# Substitutions in a minibinder against a bacterial DUF4258 protein

The binder covers a surface of a bacterial DUF4258 domain-containing protein that is built mostly from strands, with adjoining loops and a short piece of helix. This surface mixes hydrophobic side chains with charged ones, including several arginines.

Target sequence: MSTTILNRIRQAIREKRYLISDHALEEADSDDLRLDDILNVLRHGALDSSYTDDPRGPRYVIRGEVHEDEVDVVCRFRRDGMLLIIITVYVVD

Starting 64-residue minibinder: MILVLFSVKLTERTEREAYQAGLRHLFANYPEARGLTERELDGDVFRLPDGDWLFYALFEIPEQ

Here is the predicted structure of the unmutated complex.
Amino acid sequence: MSTTILNRIRQAIREKRYLISDHALEEADSDDLRLDDILNVLRHGALDSSYTDDPRGPRYVIRGEVHEDEVDVVCRFRRDGMLLIIITVYVVD
Amino acid sequence: MILVLFSVKLTERTEREAYQAGLRHLFANYPEARGLTERELDGDVFRLPDGDWLFYALFEIPEQ
Repeated sequence: MSTTILNRIRQAIREKRYLISDHALEEADSDDLRLDDILNVLRHGALDSSYTDDPRGPRYVIRGEVHEDEVDVVCRFRRDGMLLIIITVYVVD
Repeated sequence: MILVLFSVKLTERTEREAYQAGLRHLFANYPEARGLTERELDGDVFRLPDGDWLFYALFEIPEQ
């Protein structure tokens, strides 16, 4: 049975298989975004971009709305395919 | 073993310079990581919207 990348990301969030960089948390704080706002973008957002030619594995940008802003969350999976790494977050201008 | 996600924002002009600066910061903070290969560090740089770089690495080190 095929699983889309969004389903894999959402499953990782449900199962708490993720890490967030200190940078992502700092960026979120400066934009008045809470951790749960980041997680909600991943839960409900849309795949905006994927960068699939990196030898370390694909990187994804998930876009969702928070407080009338569009927010991008940049993430990838660890090489084990199980742990989601949340690299950065920013408000789209 | 513990899993570390290290990150640092950098202002170098080029991707290569940013990656090398990121490694220097990493090894200053985690000397235990100096023996790890590039694959074991799983490190990369990401170009931020403001034009700076984010270095990040995901690696394991012994508990102590």

All structures and binding outcomes here come from computation, and none from measurement. Each variant is made from, and compared with, the best design so far, called the baseline.

## E38D

In the model, does E38D tighten or loosen the complex?

Result: Neither; predicted binding is about the same, and the baseline stays. In a binder loop, E38 has no steady contact with the target. The shorter aspartate keeps the charge and only grazes target R56.

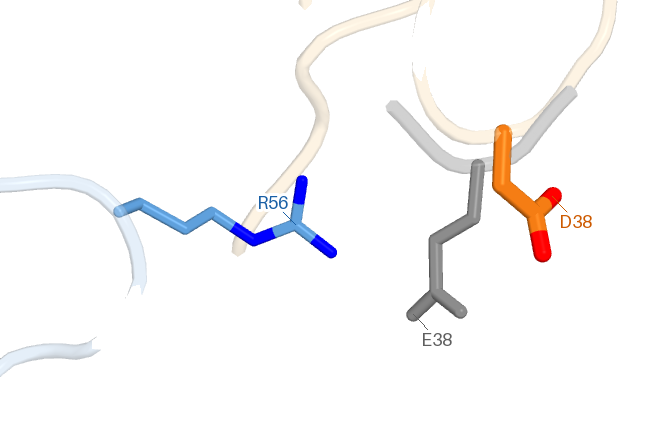
E38D near target R56, with the old side chain gray, the new one orange and the target blue. These views use one predicted model apiece and draw its polar contacts as dashes; the discussion ignores those that don't recur across predictions.

## F46W

Is the predicted effect of F46W on affinity positive, negative or null?

Result: Positive, and F46W enters the baseline. On the binder's second strand, phenylalanine rests against target R59, V74 and T88. Tryptophan keeps R59 and V74, gives up T88, and reaches Y51 and V61. Its broader ring plausibly suits this largely nonpolar patch.

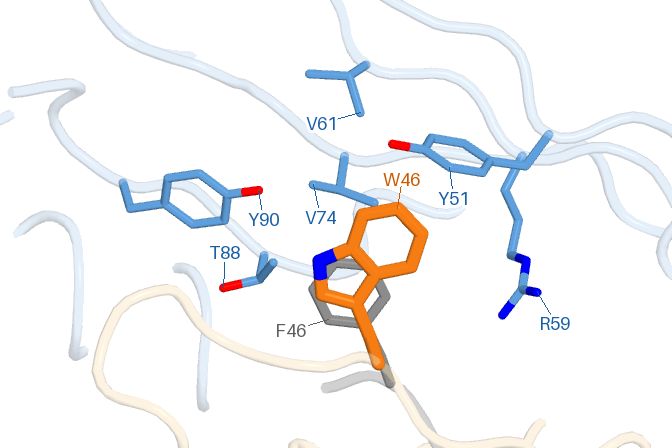
F46W with target Y51, R59, V61, V74 and T88.

## R39E

What's the verdict on R39E?

Result: Neutral, with predicted binding essentially unchanged, so it is not kept. Binder loop residue R39 lies near the like charge of target R79, and glutamate turns that pairing into a salt bridge. The contacts suggest a gain that does not appear, perhaps because water screens these loop charges.

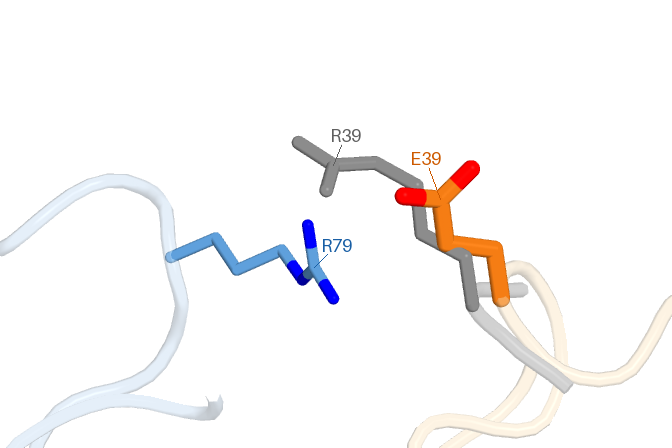
R39E with target R79.

## D44Y

Can D44Y be regarded as beneficial for engaging the target?

Result: No, it is predicted to be detrimental and is dropped. Binder D44, on the second strand, sits near the like-charged target D54, touches R56 and forms a salt bridge with R59. Tyrosine lies against all three and hydrogen-bonds to D54, but these contacts apparently do not repay the lost salt bridge.

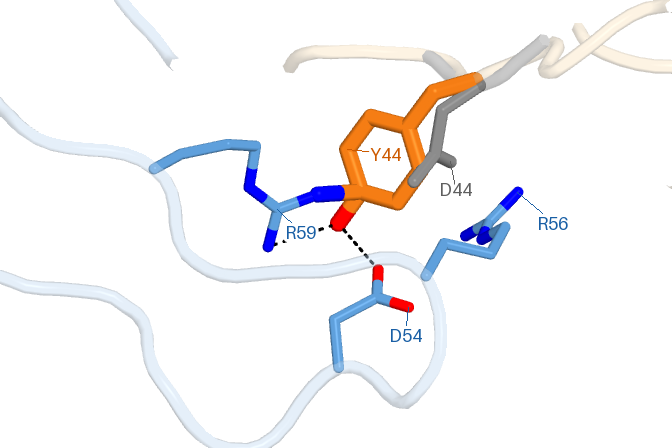
D44Y with target D54, R56 and R59.

## K9T+D44W

Is K9T+D44W affinity-enhancing, affinity-reducing or affinity-neutral?

Result: Affinity-enhancing in the model, and both substitutions join the baseline. Position 9, on the binder's first strand, only brushes target H23 as either residue. W44 gives up the salt bridge to target R59, removes the like-charge pairing with D54, and lies against D54 and P55.

Elsewhere, binder Y19 gains a hydrogen bond to target R56, binder L48 shifts from target T88 to H23, and binder L54 picks up T88. This variant alone cannot divide the credit between the substitutions.

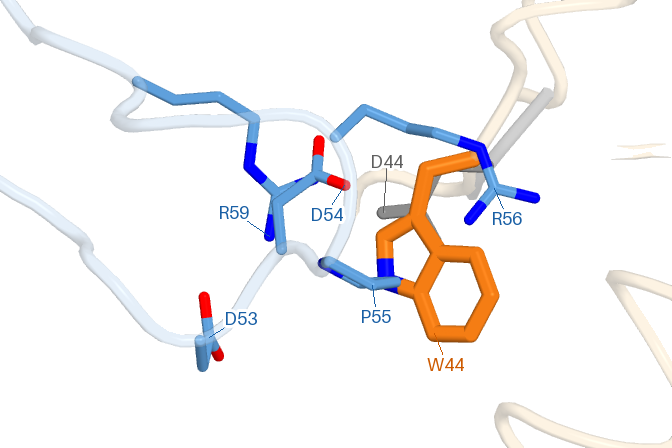
D44W with target D54, P55, R56 and R59.

## E40N+P49A

How does E40N+P49A compare with the baseline?

Result: It is predicted to underperform by a wide margin, and neither substitution is kept. Binder loop position 40 has no steady target contact before or after. In another loop, binder P49 rests on target Y90, a contact alanine loses. Binder L54 also leaves target T88, and binder Y56 loses its hydrogen bond to target R59. Losing proline's packing and rigidity is the likelier cause, though it is not isolated.

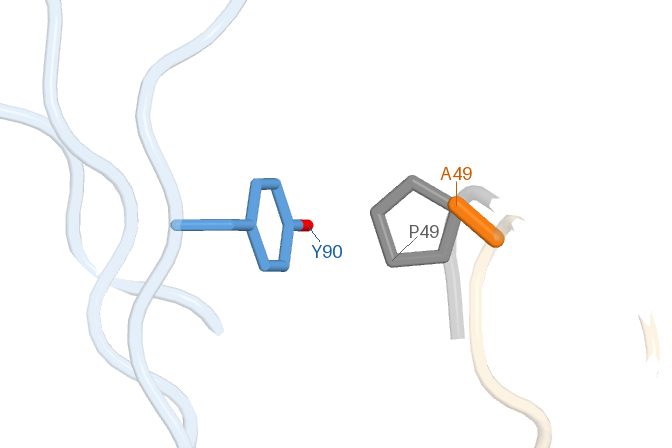
P49A with target Y90.

## Y56L

Does Y56L tighten or loosen the modelled complex?

Result: It loosens it greatly, so Y56 stays. This tyrosine on the binder's third strand touches target I87 and hydrogen-bonds to D54 and R59. Leucine keeps only the I87 contact. Binder W44 and W46 also change partners, and binder V45 loses its backbone hydrogen bond to target R59. The site seems to need a polar tip as well as a hydrophobic body.

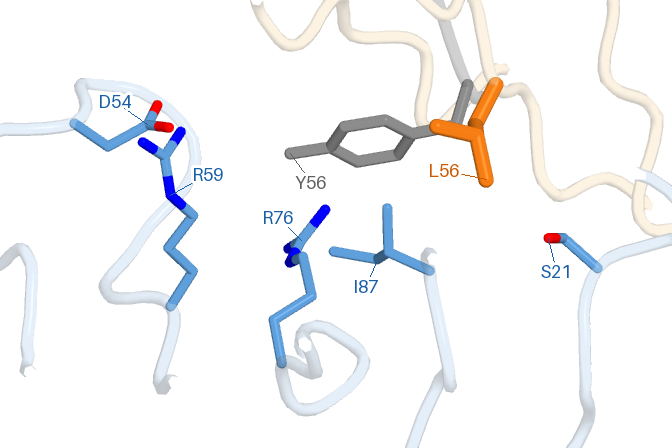
Y56L with target D54, R59 and I87.

## G43S

Is the effect of G43S on computed affinity positive, negative or null?

Result: Strongly negative, and glycine remains. Either residue, on the binder's second strand, makes a backbone hydrogen bond to target R56. With serine, binder W44 gains contact with target R59, but binder Y19 loses its bond to R56 and binder L48 leaves target H23. The local contact does not explain the drop; the position may need glycine's small size or backbone freedom.

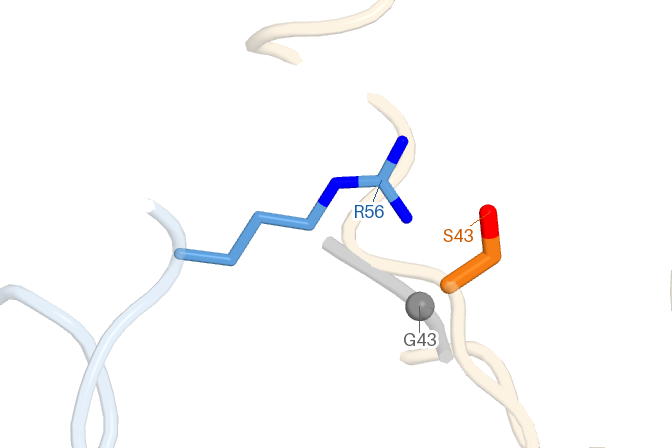
G43S with target R56.

## L5V

What's the verdict on L5V?

Result: Unfavourable, with much weaker predicted binding, so leucine stays. From the binder's first strand, L5 reaches target L19, I20, S21 and I85. The shorter valine reaches only S21, probably leaving a hydrophobic patch underfilled. Binder Y19 and V45 also lose hydrogen bonds to the target, and binder L54 loses target I87.

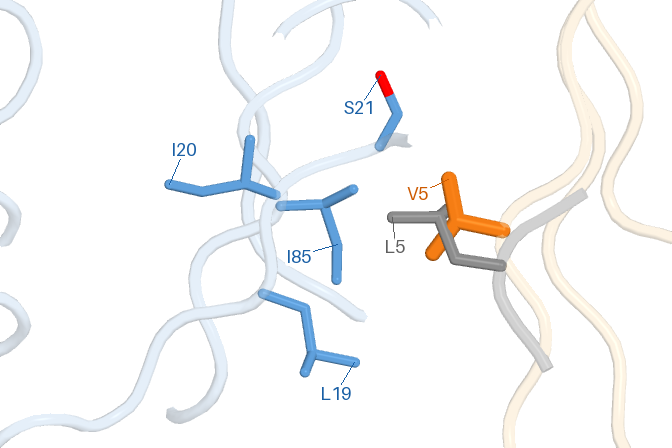
L5V with target L19, I20, S21 and I85.

## W44D

Can W44D be considered helpful for binding?

Result: No, the model finds it detrimental, and the baseline holds. Aspartate trades tryptophan's packing against target D54 and P55 for salt bridges to R56 and R59, while returning a negative charge beside D54. Binder Y56 loses its bond to R59. Because binder T9 is unchanged, this comparison isolates a preference for tryptophan over aspartate, despite the salt bridges.

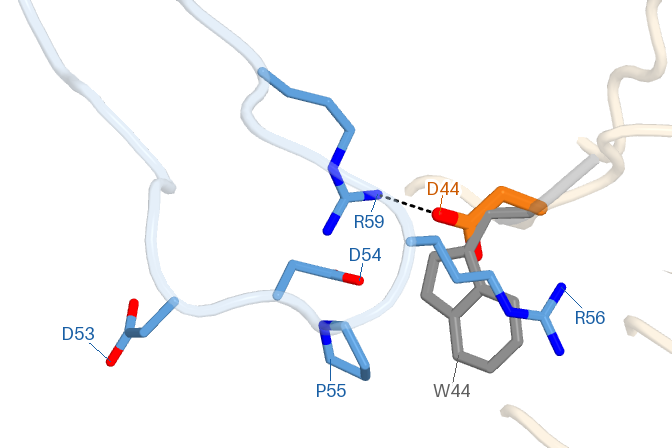
W44D with target D54, P55, R56 and R59.

## T9S+L54F

Does T9S+L54F enhance affinity, reduce it or leave it alone?

Result: It sharply reduces predicted affinity and is discarded. Binder S9 gains hydrogen bonds to target H23. On the third strand, F54 keeps leucine's contacts with target H23, I87 and T88 and adds A24. However, binder L48 loses H23, and binder Y56 loses its bond to target R59. The bulkier ring may crowd its neighbours, but either substitution could be responsible.

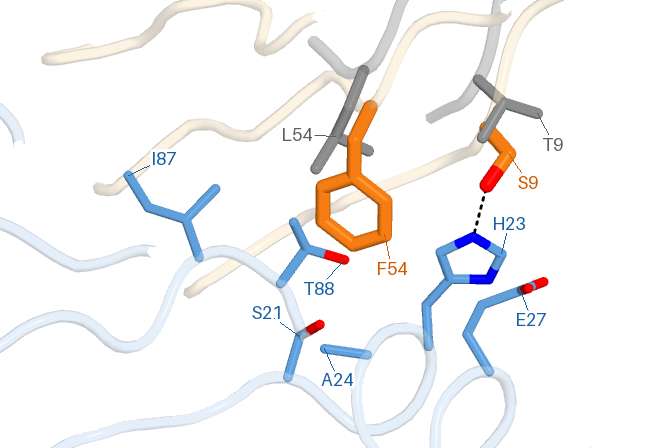
T9S+L54F with target H23, A24, I87 and T88.

## E60H

How does E60H fare against the baseline?

Result: It is expected to underperform and is not kept. E60, on the binder's third strand, forms a salt bridge with target R78, which the largely uncharged histidine only skims. Binder L3 also loses R78, and binder L48 loses target H23. A negative charge appears useful here.

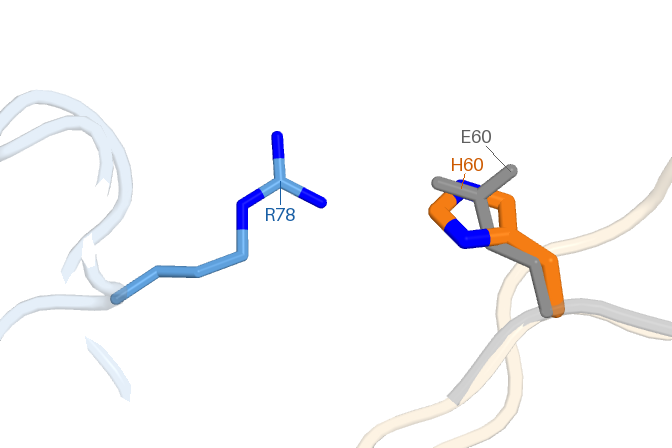
E60H with target R78.

## D42Y+E60Q

In the model, does D42Y+E60Q make the complex tighter or looser?

Result: Far looser, and both are dropped. Binder loop residue D42 forms salt bridges with target R76 and R79, whereas tyrosine merely leans on R78 and R79. Q60 loses the bridge to R78 and has no steady contact. Binder L3, L48 and Y56 lose contacts too. Removing both acids probably leaves this arginine cluster poorly matched, though the share due to D42Y is unknown.

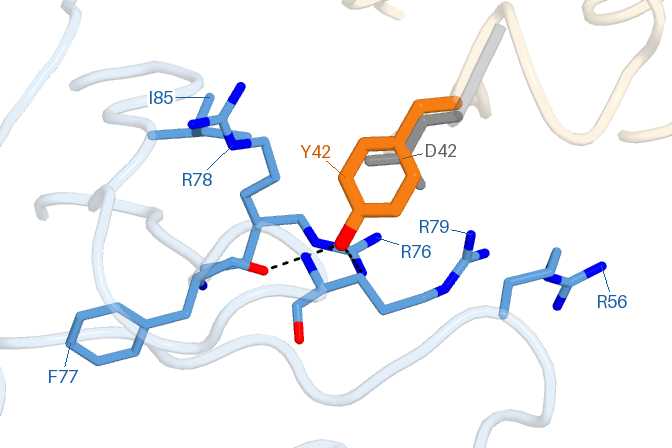
D42Y with target R76, R78 and R79.

## W46V

Is the predicted effect of W46V positive, negative or null?

Result: Roughly null, so the baseline keeps tryptophan. Valine retains target R59 and picks up I87, but loses Y51, V61 and V74. Binder L48 gains target T88, and binder Y56 gains target I85 and a hydrogen bond to R76, while binder L3, W44 and V45 lose contacts. This rearrangement may compensate for the smaller side chain, so size alone does not explain position 46.

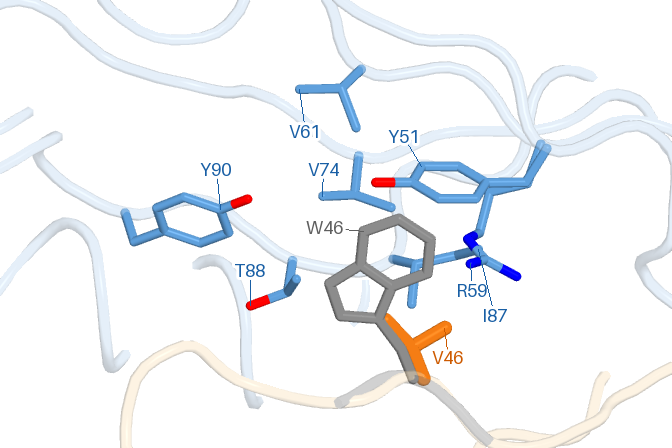
W46V with target Y51, R59, V61, V74 and I87.

## W44N

What's the verdict on W44N?

Result: Favourable: predicted binding improves, and N44 enters the baseline. In place of tryptophan's packing against target D54 and P55, asparagine hydrogen-bonds to D54 and rests against R56. Binder Y19 and G43 lose hydrogen bonds to R56, although Y19 now lies against it, and binder E15 approaches the like-charged D54.

A compact, neutral amide may suit this loop of mixed charge. Tyrosine also bonds to D54 yet ranks below aspartate, so shape presumably matters too.

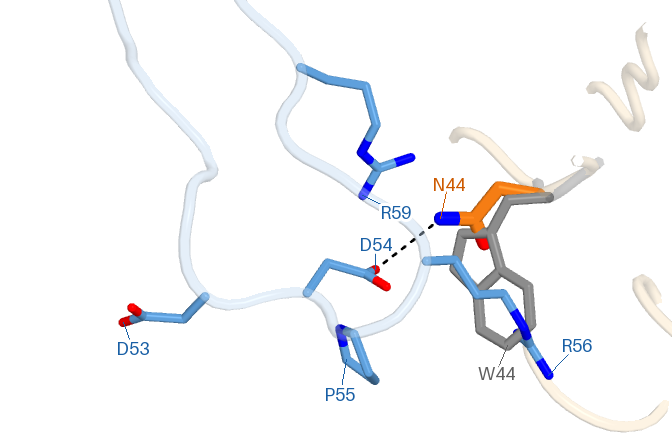
W44N with target D54, P55 and R56.

## N44D+E60D

Can N44D+E60D be regarded as beneficial?

Result: No, it is predicted to be highly detrimental and is not kept. Binder D44 forms salt bridges with target R56 and R59, but replaces the hydrogen bond to D54 with a like-charge pairing. The shorter D60 still bridges to target R78. Binder Y19 loses R56, and binder Y56 loses its bond to R59. Aspartate's earlier showing makes position 44 a suspect, but E60D may contribute.

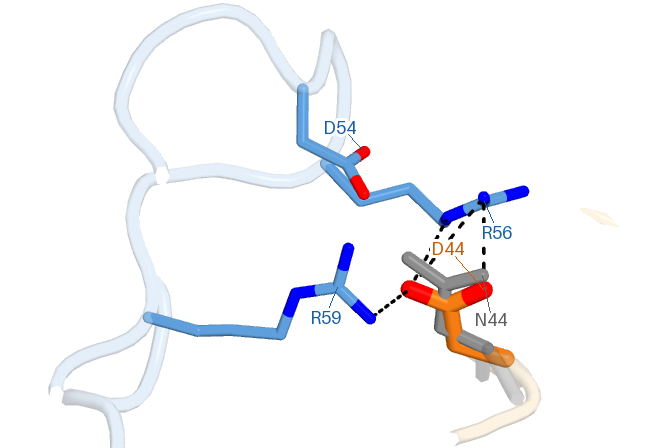
N44D with target D54, R56 and R59.

## W46F

Is W46F affinity-enhancing, affinity-reducing or affinity-neutral?

Result: Affinity-reducing in the model, so W46 stays. Phenylalanine keeps target R59 and V74 and regains T88, but loses Y51, V61 and the hydrogen bond that tryptophan makes to Y90 in this baseline. It has no ring nitrogen to donate that bond. Binder V45 and Y56 also lose their bonds to target R59. The ranking agrees with F46W.

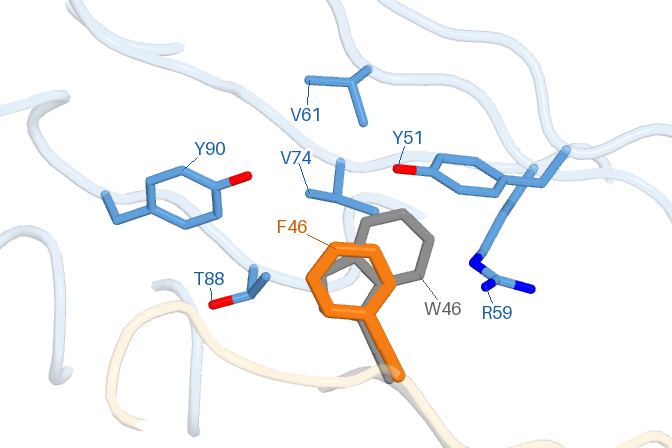
W46F with target Y51, R59, V61, V74, T88 and Y90.

## T9N

How does T9N measure up to the baseline?

Result: It probably matches it in predicted binding, and threonine stays. Binder T9 makes only glancing contact with target H23, while asparagine hydrogen-bonds to it. The new bond may do little more than replace one with water.

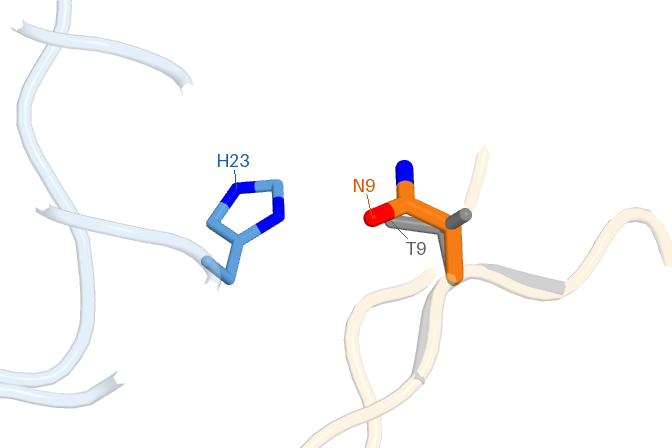
T9N with target H23.

## Which design ranks highest?

The best design carries K9T+D44N+F46W. It is predicted to bind far better than the start, and its interface is modelled with confidence.

Final sequence: MILVLFSVTLTERTEREAYQAGLRHLFANYPEARGLTERELDGNVWRLPDGDWLFYALFEIPEQ

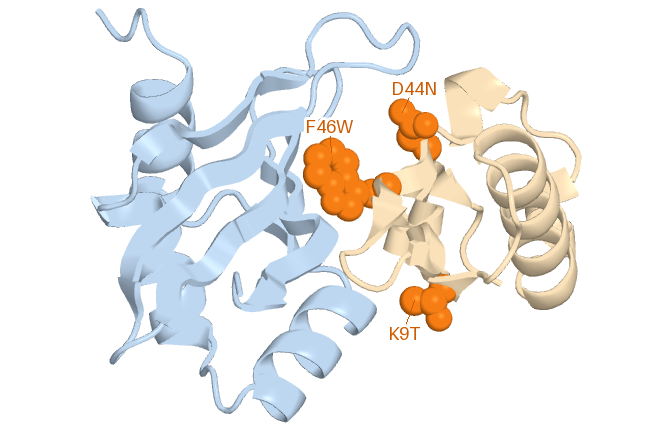
The whole final complex, with the target pale blue, the binder pale orange and the side chains from K9T+D44N+F46W as orange spheres.

## What does this target want from a binder?

The predictions favour well-fitted hydrophobic side chains across the target's strands. Binder L5 needs enough reach for target L19, I20 and I85, and binder Y56 combines packing against I87 with a hydrogen bond to R59. At binder position 46, tryptophan beats phenylalanine, although valine roughly matches tryptophan where tested.

At the target's loops, the predictions favour asparagine at binder position 44, ahead of tryptophan, with aspartate and tyrosine less suitable. They also favour binder E60 facing target R78 and, less certainly, binder D42 facing target R76.

They argue against shortening binder L5, replacing Y56 with leucine, placing serine at position 43 or removing the charge of E60. Binder P49 and L54 look worth keeping, though that evidence comes from paired substitutions. Extra polar contacts at binder positions 9 and 39 bring no clear predicted gain, so a new hydrogen bond or salt bridge should not be assumed to help.